The target was the bacterial killer suppression protein: MEVLFATRKLQRRLNSMAELRKAYGDPMARKIALRLQQMSAARHLGDLRNLPGRWHELTGDLQDCLACDLAGPYRLIFRPTEESPPRSAGGGLDWSAVDSVTVTDIDDYH

The starting binder was an antibody Fv: VH: QVQLVESGGGVVQPGRSLRLSCAASGFTFSKSFMHWVRQAPGKGLEWVAVISRNSGYTRYADSVRGRFTISRDNSKNTLFLQVTSLRAEDTAVYYCAKSLPGGEGGFGYWGQGTPVTVSS VL: DIQMTQSPSTLSASVGDRVTITCRASQSVSNLLAWYQQKPGKAPKLLIYKASSLQSGVPSRFSGSGSGTEFTLTISSLQPDDFATYYCQQSWRKPTFGQGTKVDIK

In silico complex, binder last:
């Protein structure tokens, strides 16, 4: 699926292994590259739900966002690119209807 | 020691614009999610907007979407709210607020607010 | 959006009374519920977050309970300083606040 970046800084950092290593170090760089590849290879969010990486929706300050695990306590934070993405009957995201995402942050919420 | 100080409010006519500011100190501003919350005279609290640490994520209440823009300058420890096409129902005290760490919700720290009055 | 409904809207109580304020959500908000105290002319003050966690510096007579759709703020023994309006707020989706509960002393 389509993977976009919220800022030019994120786009530059996450667009090559050299920049990833420089910004985050080797263990993190490998995990970030793996997660981006999983996202790019998926047809929609539904393909990610059951993959390794604990893909899930967030709440609170990040209520429209999702996360997946990186190295240690760090997570890749992203959202549906569409401003008002489809919702399921339960009020959560309709994952099969989301085929474009925007990466917003890499963070440790400790 | 956490301190948030709003400014830029005033009395304006409908359709006009203001830029609200919030000066922050006593914490690492660049690592915090920041919010605007408003309160109309004699009314309850209404959340207005949120901005993430790097400005990569913003969201707005439906009542202000398309008219208000939240922004920040991390080099100056300052949060902004550009308010345009102002209406009478935008009359309120505008607070900036800092959420608790860890994304658990809850606005742990508030400024004292800046009043905006939209009057013909 | 998730609608938050507080009850009662106002109440009168005496110093020493046990006071209970209820907040109901239109859908489950898990435990992502906060309580605030606000006095006239002042900014809100956070009392409780995550339904039952006491914010630093808040007196232990304040407690919160509940999860899902039903939440309660309790003041075990009302003090003169507790005259205020109290708000609940959910963080499960876009933040929304209850309409407030004004606590007056008899």
């Amino acid at each position: 699926m389509e993977v976009l970046f919220a800022t030019r800084k994120l786009q530059r950092r996450l667009n090559s292994m050299a920049e990833l290593r420089k910004a985050y170090g080797d263990p993190m760089a490998r995990k970030i590259a793996l997660r981006l590849q999983q996202m790019s290879a998926a047809r929609h969010l539904g393909d990610l739900r059951n993959l390794p990486g604990r893909w899930h929706e967030l709440t609170g300050d990040l209520q429209d966002c999702l996360a997946c695990d990186l190295a240690g306590p760090y997570r890749l934070i992203f959202r549906p690119t569409e401003e008002s993405p489809p919702r399921s009957a339960g009020g959560g995201l309709d994952w099969s209807a989301v085929d474009s995402v925007t990466v917003t942050d890499i963070d440790d919420y400790h | 020691q956490v301190q948030l100080v709003e400014s830029g409010g005033g009395v304006v006519q409908p359709g006009r614009s203001l830029r609200l500011s919030c000066a922050a100190s006593g914490f690492t501003f660049s690592k915090s999610f920041m919010h605007w919350v408003r309160q109309a005279p004699g009314k309850g609290l209404e959340w207005v907007a949120v901005i993430s640490r790097n400005s990569g994520y913003t969201r707005y209440a439906d009542s202000v979407r398309g008219r208000f823009t939240i922004s920040r300058d991390n080099s100056k420890n300052t949060l902004f709210l550009q308010v345009t096409s102002l209406r009478a129902e935008d009359t309120a005290v505008y607070y900036c607020a800092k959420s608790l760490p860890g994304g658990e919700g809850g606005f742990g720290y508030w400024g004292q607010g800046t009043p905006v009055t939209v009057s013909s | 959006d998730i609608q938050m409904t507080q009850s009662p809207s106002t109440l009168s109580a005496s110093v020493g009374d046990r006071v209970t304020i209820t907040c109901r959500a239109s859908q489950s908000v898990s435990n992502l519920l906060a309580w605030y105290q606000q006095k006239p002319g002042k900014a809100p003050k956070l009392l409780i977050y995550k339904a039952s966690s006491l914010q630093s510096g808040v007196p232990s007579r304040f407690s919160g309970s509940g999860s899902g759709t039903e939440f309660t703020l309790t003041i075990s023994s009302l003090q003169p300083d507790d005259f205020a309006t109290y708000y609940c707020q959910q963080s499960w989706r876009k933040p929304t606040f209850g309409q407030g509960t004004k606590v007056d002393i008899k």

Numbering runs sequentially along each chain rather than by an antibody scheme. Binder residues are marked heavy or light, and all others belong to the target.

The site combined a target loop, T59 to C65, with strand residues R79, T104 and D107. In the starting design, heavy F33, H35 and S99 gathered around target D61, the light chain met T59 and G60, and CDR-H2 reached across to the strands. All structures and binding changes described here were computed predictions, not experimental observations.

## Round 1

Two substitutions were made, heavy R53A and light K94Y. The arginine had formed a salt bridge with D107, while the lysine had only grazed Q63. The predicted outcome for binding was a steep decline, with no reliable model of the complex. Losing the salt bridge may have hurt, but the two effects could not be separated.

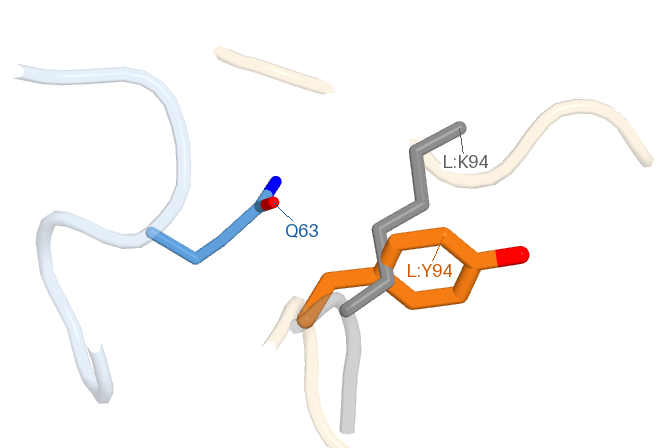
Light K94Y near Q63, overlaid on the earlier pose, with the old side chain gray, the new one orange and the target blue. Only one of the repeated predictions is pictured each time, with dashes for its possible hydrogen bonds; the text counts only contacts that most of the models share.

## Round 2

Light K94L changed only the lysine at the edge of Q63. It was flagged for a large predicted loss of affinity. The variant could not be placed with confidence, and the lysine's faint contact did not explain so large an effect.

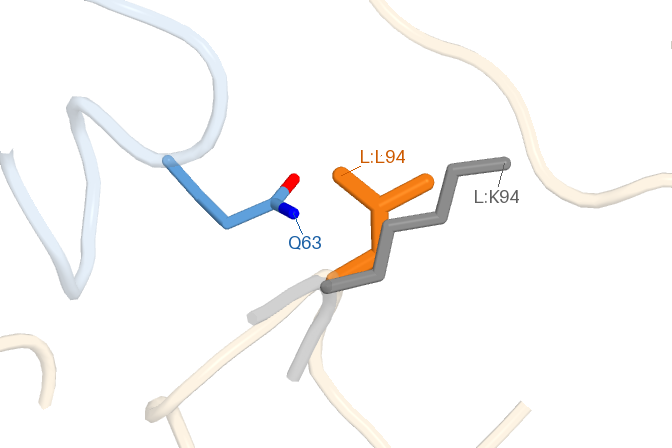
Light K94L beside target Q63.

## Round 3

Heavy G103I replaced a glycine that skirted T59, G60 and D61, and light S91P replaced a serine whose backbone hydrogen-bonded to that of G60. In the prediction, this variant looked like a far worse binder than the current lead. No dependable pose emerged. Proline restricts the backbone and lacks an amide hydrogen, so it may have disrupted the pairing with G60, although it was not tested alone.

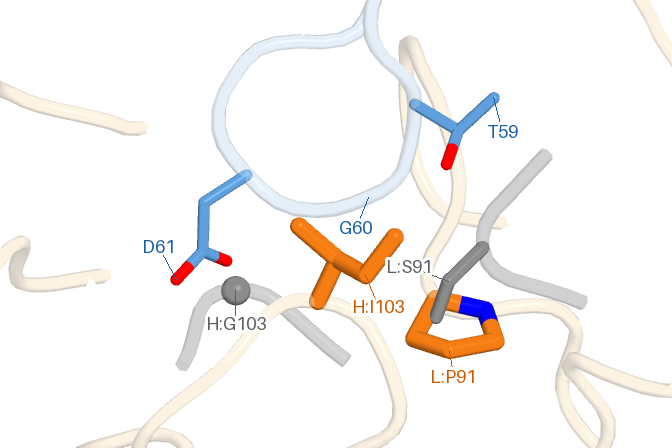
Heavy G103I and light S91P, overlaid on the earlier pose, with target T59, G60 and D61.

## Round 4

Light W92P removed a tryptophan that rested against T59. The computed result was a decline in binding, and the pose became uncertain. Loss of the broad ring, distortion of CDR-L3, or both could have been responsible.

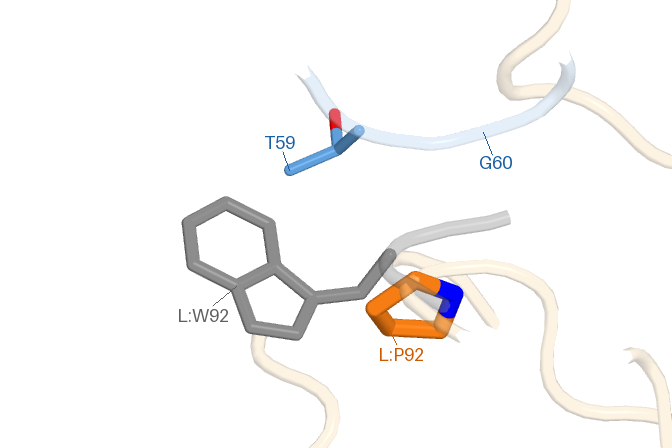
Light W92P with target T59 and G60.

## Round 5

Heavy R53P replaced the arginine that lay against D107 and paired with its charge. The prediction flagged a large affinity loss and gave no trustworthy pose. This acidic patch probably favored a positive partner, though proline could also have bent CDR-H2.

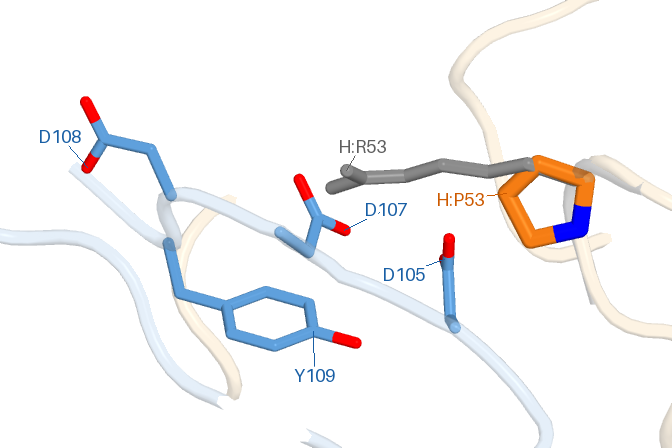
Heavy R53P, overlaid on the earlier pose, with target D105, D107, D108 and Y109.

## Round 6

Heavy G56A added a methyl group where glycine had brushed A6, T7 and T104. As modelled, the variant looked neither better nor worse than the current lead and was not kept. The alanine packed against T104, but heavy Y57 lost contact with target R79 and T104, suggesting an even trade.

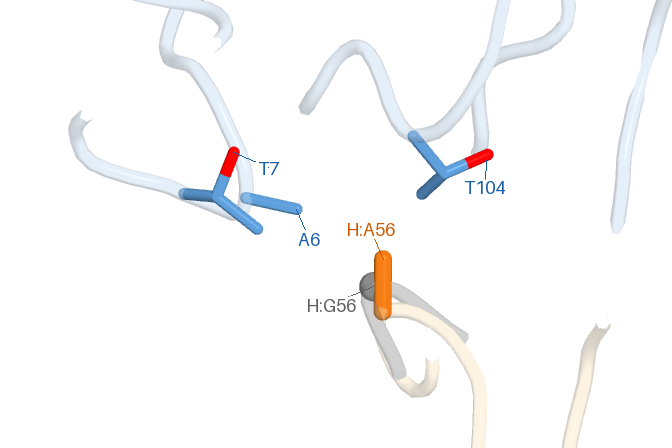
Heavy G56A with target A6, T7 and T104.

## Round 7

Heavy H35Y and light R93Q were introduced together. The histidine had hydrogen-bonded to D61, and the arginine had sat near the similarly charged R87. The expected outcome was a sharp drop in binding, with no clear placement on the target. Tyrosine may have crowded D61, outweighing any relief of repulsion, but neither substitution was isolated.

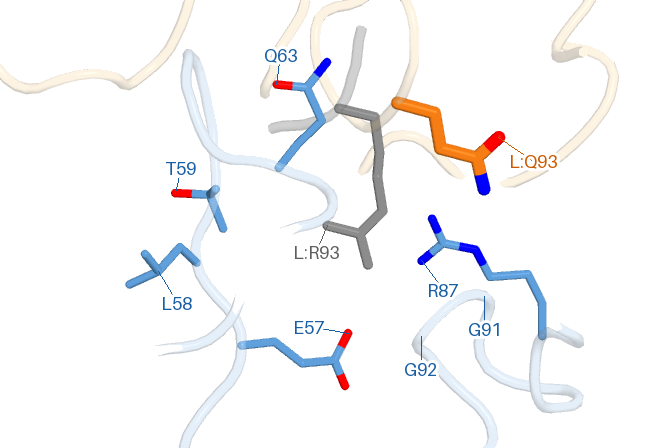
Light R93Q amid target residues including Q63, R87 and G91.

## Round 8

Heavy G103L replaced the CDR-H3 glycine that had scarcely reached T59, G60 and D61. It was flagged for a predicted affinity gain and became the current lead. The leucine packed against L58, L62 and Y109, and its backbone hydrogen-bonded to T59. It probably covered hydrophobic surface that glycine had left open. Isoleucine in round 3 differed both in branching next to the backbone and in arriving with a proline substitution.

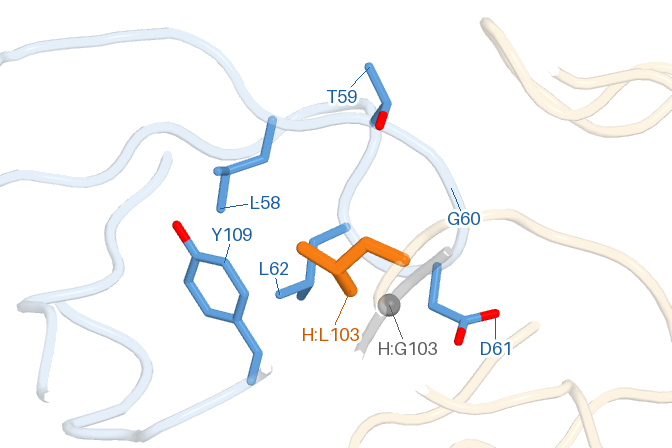
Heavy G103L with target L58 through L62 and Y109.

## Round 9

Heavy R59W replaced an arginine that formed a salt bridge with D64 but lay close to R79, and heavy L103H replaced the leucine touching L58, L62 and Y109. The modelled variant appeared to bind far worse than the current lead, and its pose was unresolved. Histidine may have been too polar for the hydrophobic patch, or tryptophan too bulky for its position.

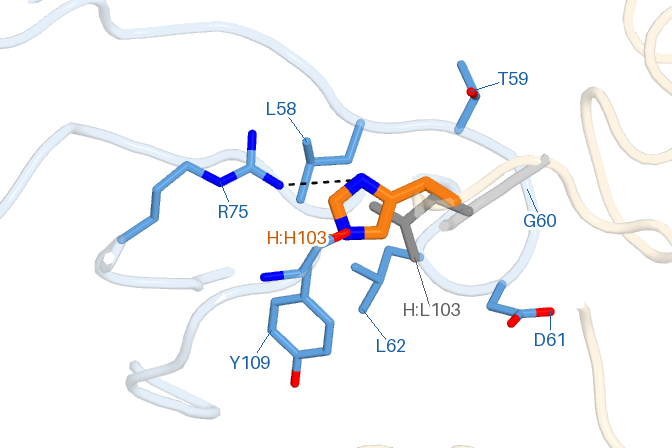
Heavy L103H among target residues including L58, L62 and Y109.

## Round 10

The next substitutions were heavy F33H and heavy R59L. The phenylalanine had contacted D61 and L62, and the arginine had paired with D64 near R79. The predicted outcome was improved binding, and both were carried forward alongside heavy G103L.

The histidine kept both ring contacts, the new leucine lay against Q63, and heavy R53 gained a hydrogen bond to the backbone of I106. A polar ring may have suited D61, and easing repulsion from R79 may have repaid the lost salt bridge. Neither substitution could be credited alone.

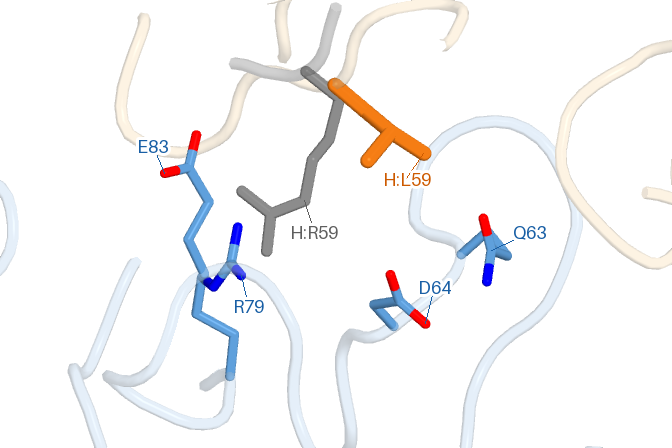
Heavy R59L with target Q63, D64, R79 and E83.

## Round 11

Heavy V50M lengthened a residue that just reached D61. Heavy Y57F removed the hydroxyl from a tyrosine that contacted L62, C65 and R79 and hydrogen-bonded to the Q63 backbone. The prediction signalled little change in affinity, so the current lead stood. Methionine packed against D61, phenylalanine kept the three packing contacts, and light R93 gained a backbone hydrogen bond to Q63. The tyrosine's hydrogen bond therefore seemed either dispensable or compensated.

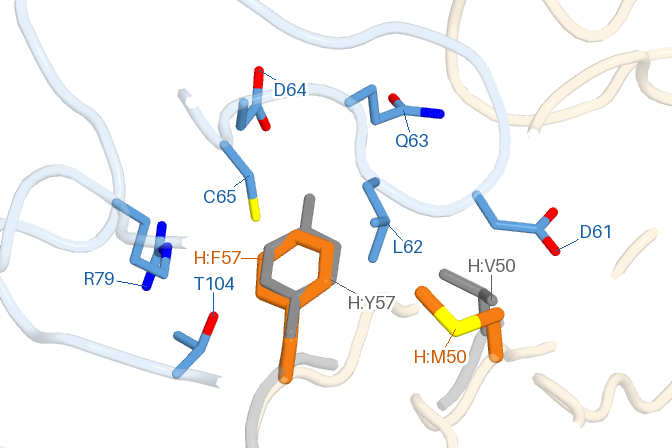
Heavy V50M and heavy Y57F with target D61 through C65, R79 and T104.

## Round 12

Heavy H35N replaced the histidine that both touched and hydrogen-bonded to D61. By computation, the variant looked like a weaker binder than the current lead. Asparagine hardly reached D61, and light R93 lost both its hydrogen bond to the G91 backbone and its proximity to R87. Polarity alone was apparently insufficient without the reach of histidine.

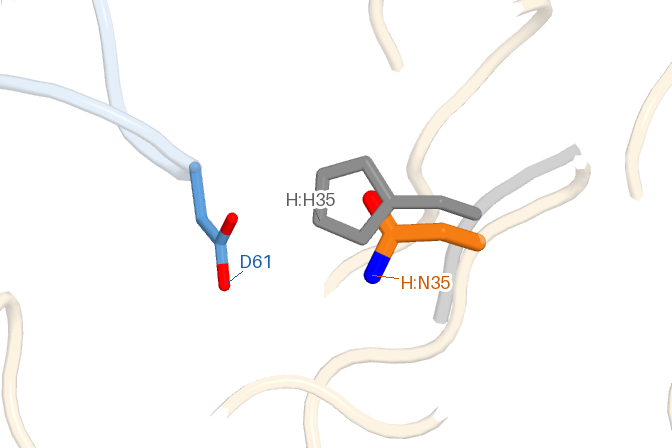
Heavy H35N beside target D61.

## Round 13

Heavy H33K and heavy S99D replaced the ring lying against D61 and L62 and the serine hydrogen-bonded to D61. The computed outcome was a severe decline in binding, without a credible pose. An aspartate beside D61 would likely be repelled, and lysine may have packed less well than a ring, but their separate costs were unknown.

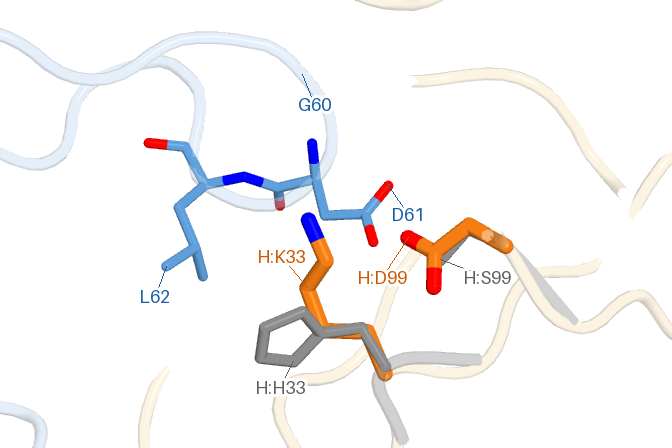
Heavy H33K and heavy S99D, overlaid on the earlier pose, with target G60, D61 and L62.

## Round 14

Heavy Y57R put a charge in place of the tyrosine that covered L62, C65 and R79 and bonded to the Q63 backbone. It was flagged for a large drop in predicted affinity. The arginine formed a salt bridge with D64, as did light R93, but it lost the L62 and Q63 contacts and brought its charge close to R79. The new salt bridges apparently could not offset that repulsion and the missing aromatic packing.

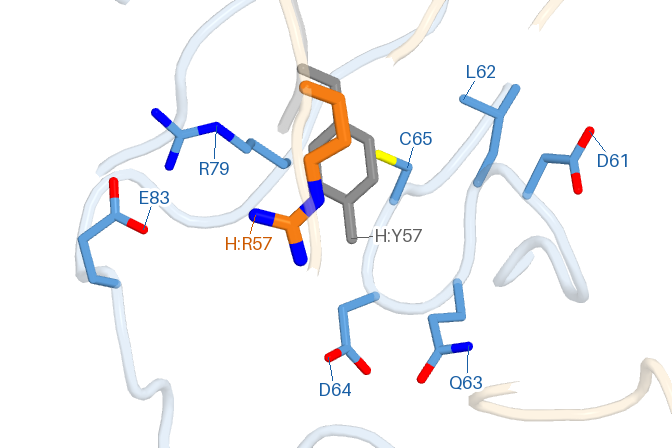
Heavy Y57R among target residues including L62, D64, C65 and R79.

## Round 15

Heavy N54K replaced an asparagine that hydrogen-bonded to D105 and the T104 backbone. The variant looked like a worse binder than the current lead in the prediction. Lysine traded those bonds for a salt bridge with D105. Meanwhile, heavy R53 lost its own bridge to D105 and bonded to the backbone of D108 instead of I106. The lysine may thus have competed with its neighbor and disturbed a well-fitted polar network.

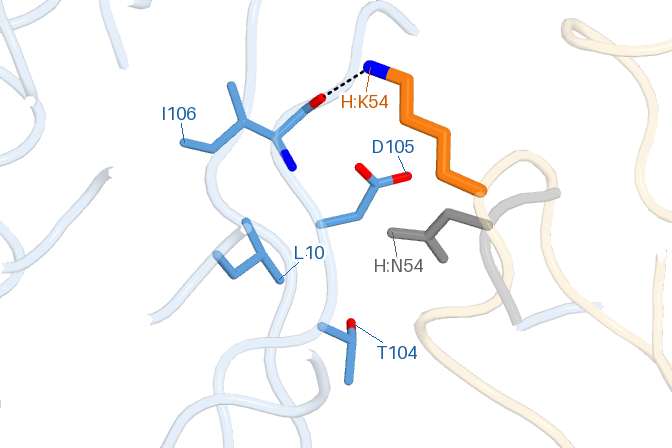
Heavy N54K with target L10, T104, D105 and I106.

## Round 16

Heavy Y57N and heavy L103M replaced the tyrosine contacting L62, Q63, C65 and R79 and the leucine that by then rested on L58 and L62. The predicted outcome was much weaker binding, and the complex could not be modelled reliably. Both substitutions may have loosened the packing around L62, although their shares could not be told apart.

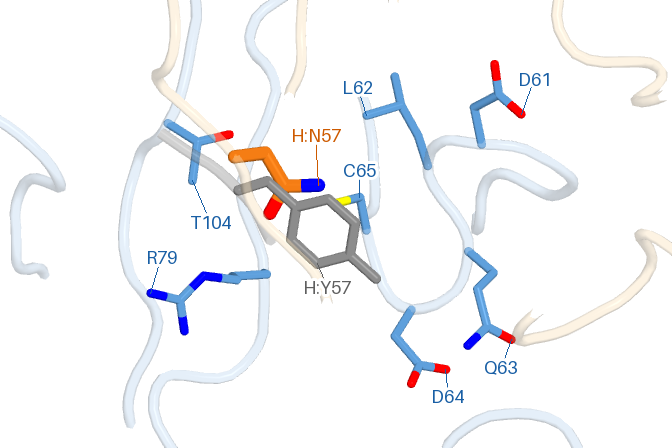
Heavy Y57N with target D61 through C65, R79 and T104.

## The final design

The best design was the lead from round 10, carrying heavy F33H, heavy R59L and heavy G103L: VH: QVQLVESGGGVVQPGRSLRLSCAASGFTFSKSHMHWVRQAPGKGLEWVAVISRNSGYTLYADSVRGRFTISRDNSKNTLFLQVTSLRAEDTAVYYCAKSLPGLEGGFGYWGQGTPVTVSS VL: DIQMTQSPSTLSASVGDRVTITCRASQSVSNLLAWYQQKPGKAPKLLIYKASSLQSGVPSRFSGSGSGTEFTLTISSLQPDDFATYYCQQSWRKPTFGQGTKVDIK

It was predicted to bind far better than the starting design, with moderate confidence in the modelled interface.

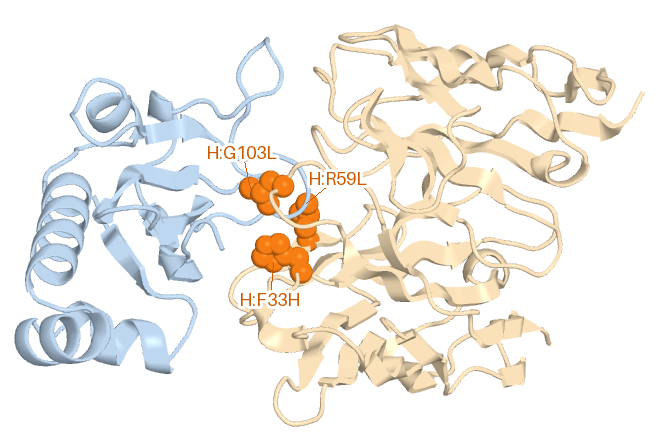
The final complex, with the target pale blue, the binder pale orange and the side chains changed from the start as orange spheres.

The predictions favored a close polar fit around target D61, supplied by histidine at heavy 35 and serine at heavy 99. Around L62 they favored packing, with leucine at heavy 103, an aromatic residue at heavy 57 and a ring at heavy 33. Histidine at heavy 33 and leucine at heavy 59 were supported only as a pair. Along the acidic strand, the preferred partners were arginine at heavy 53 and asparagine at heavy 54. Light S91 and light W92 held target G60 and T59, and light K94 was best retained, for reasons the contacts left unclear.

The predictions disfavored proline in the contacting loops, a shorter side chain at heavy 35 and, less certainly, a negative charge beside D61. They also disfavored new salt bridges that came at the cost of existing packing or hydrogen bonds.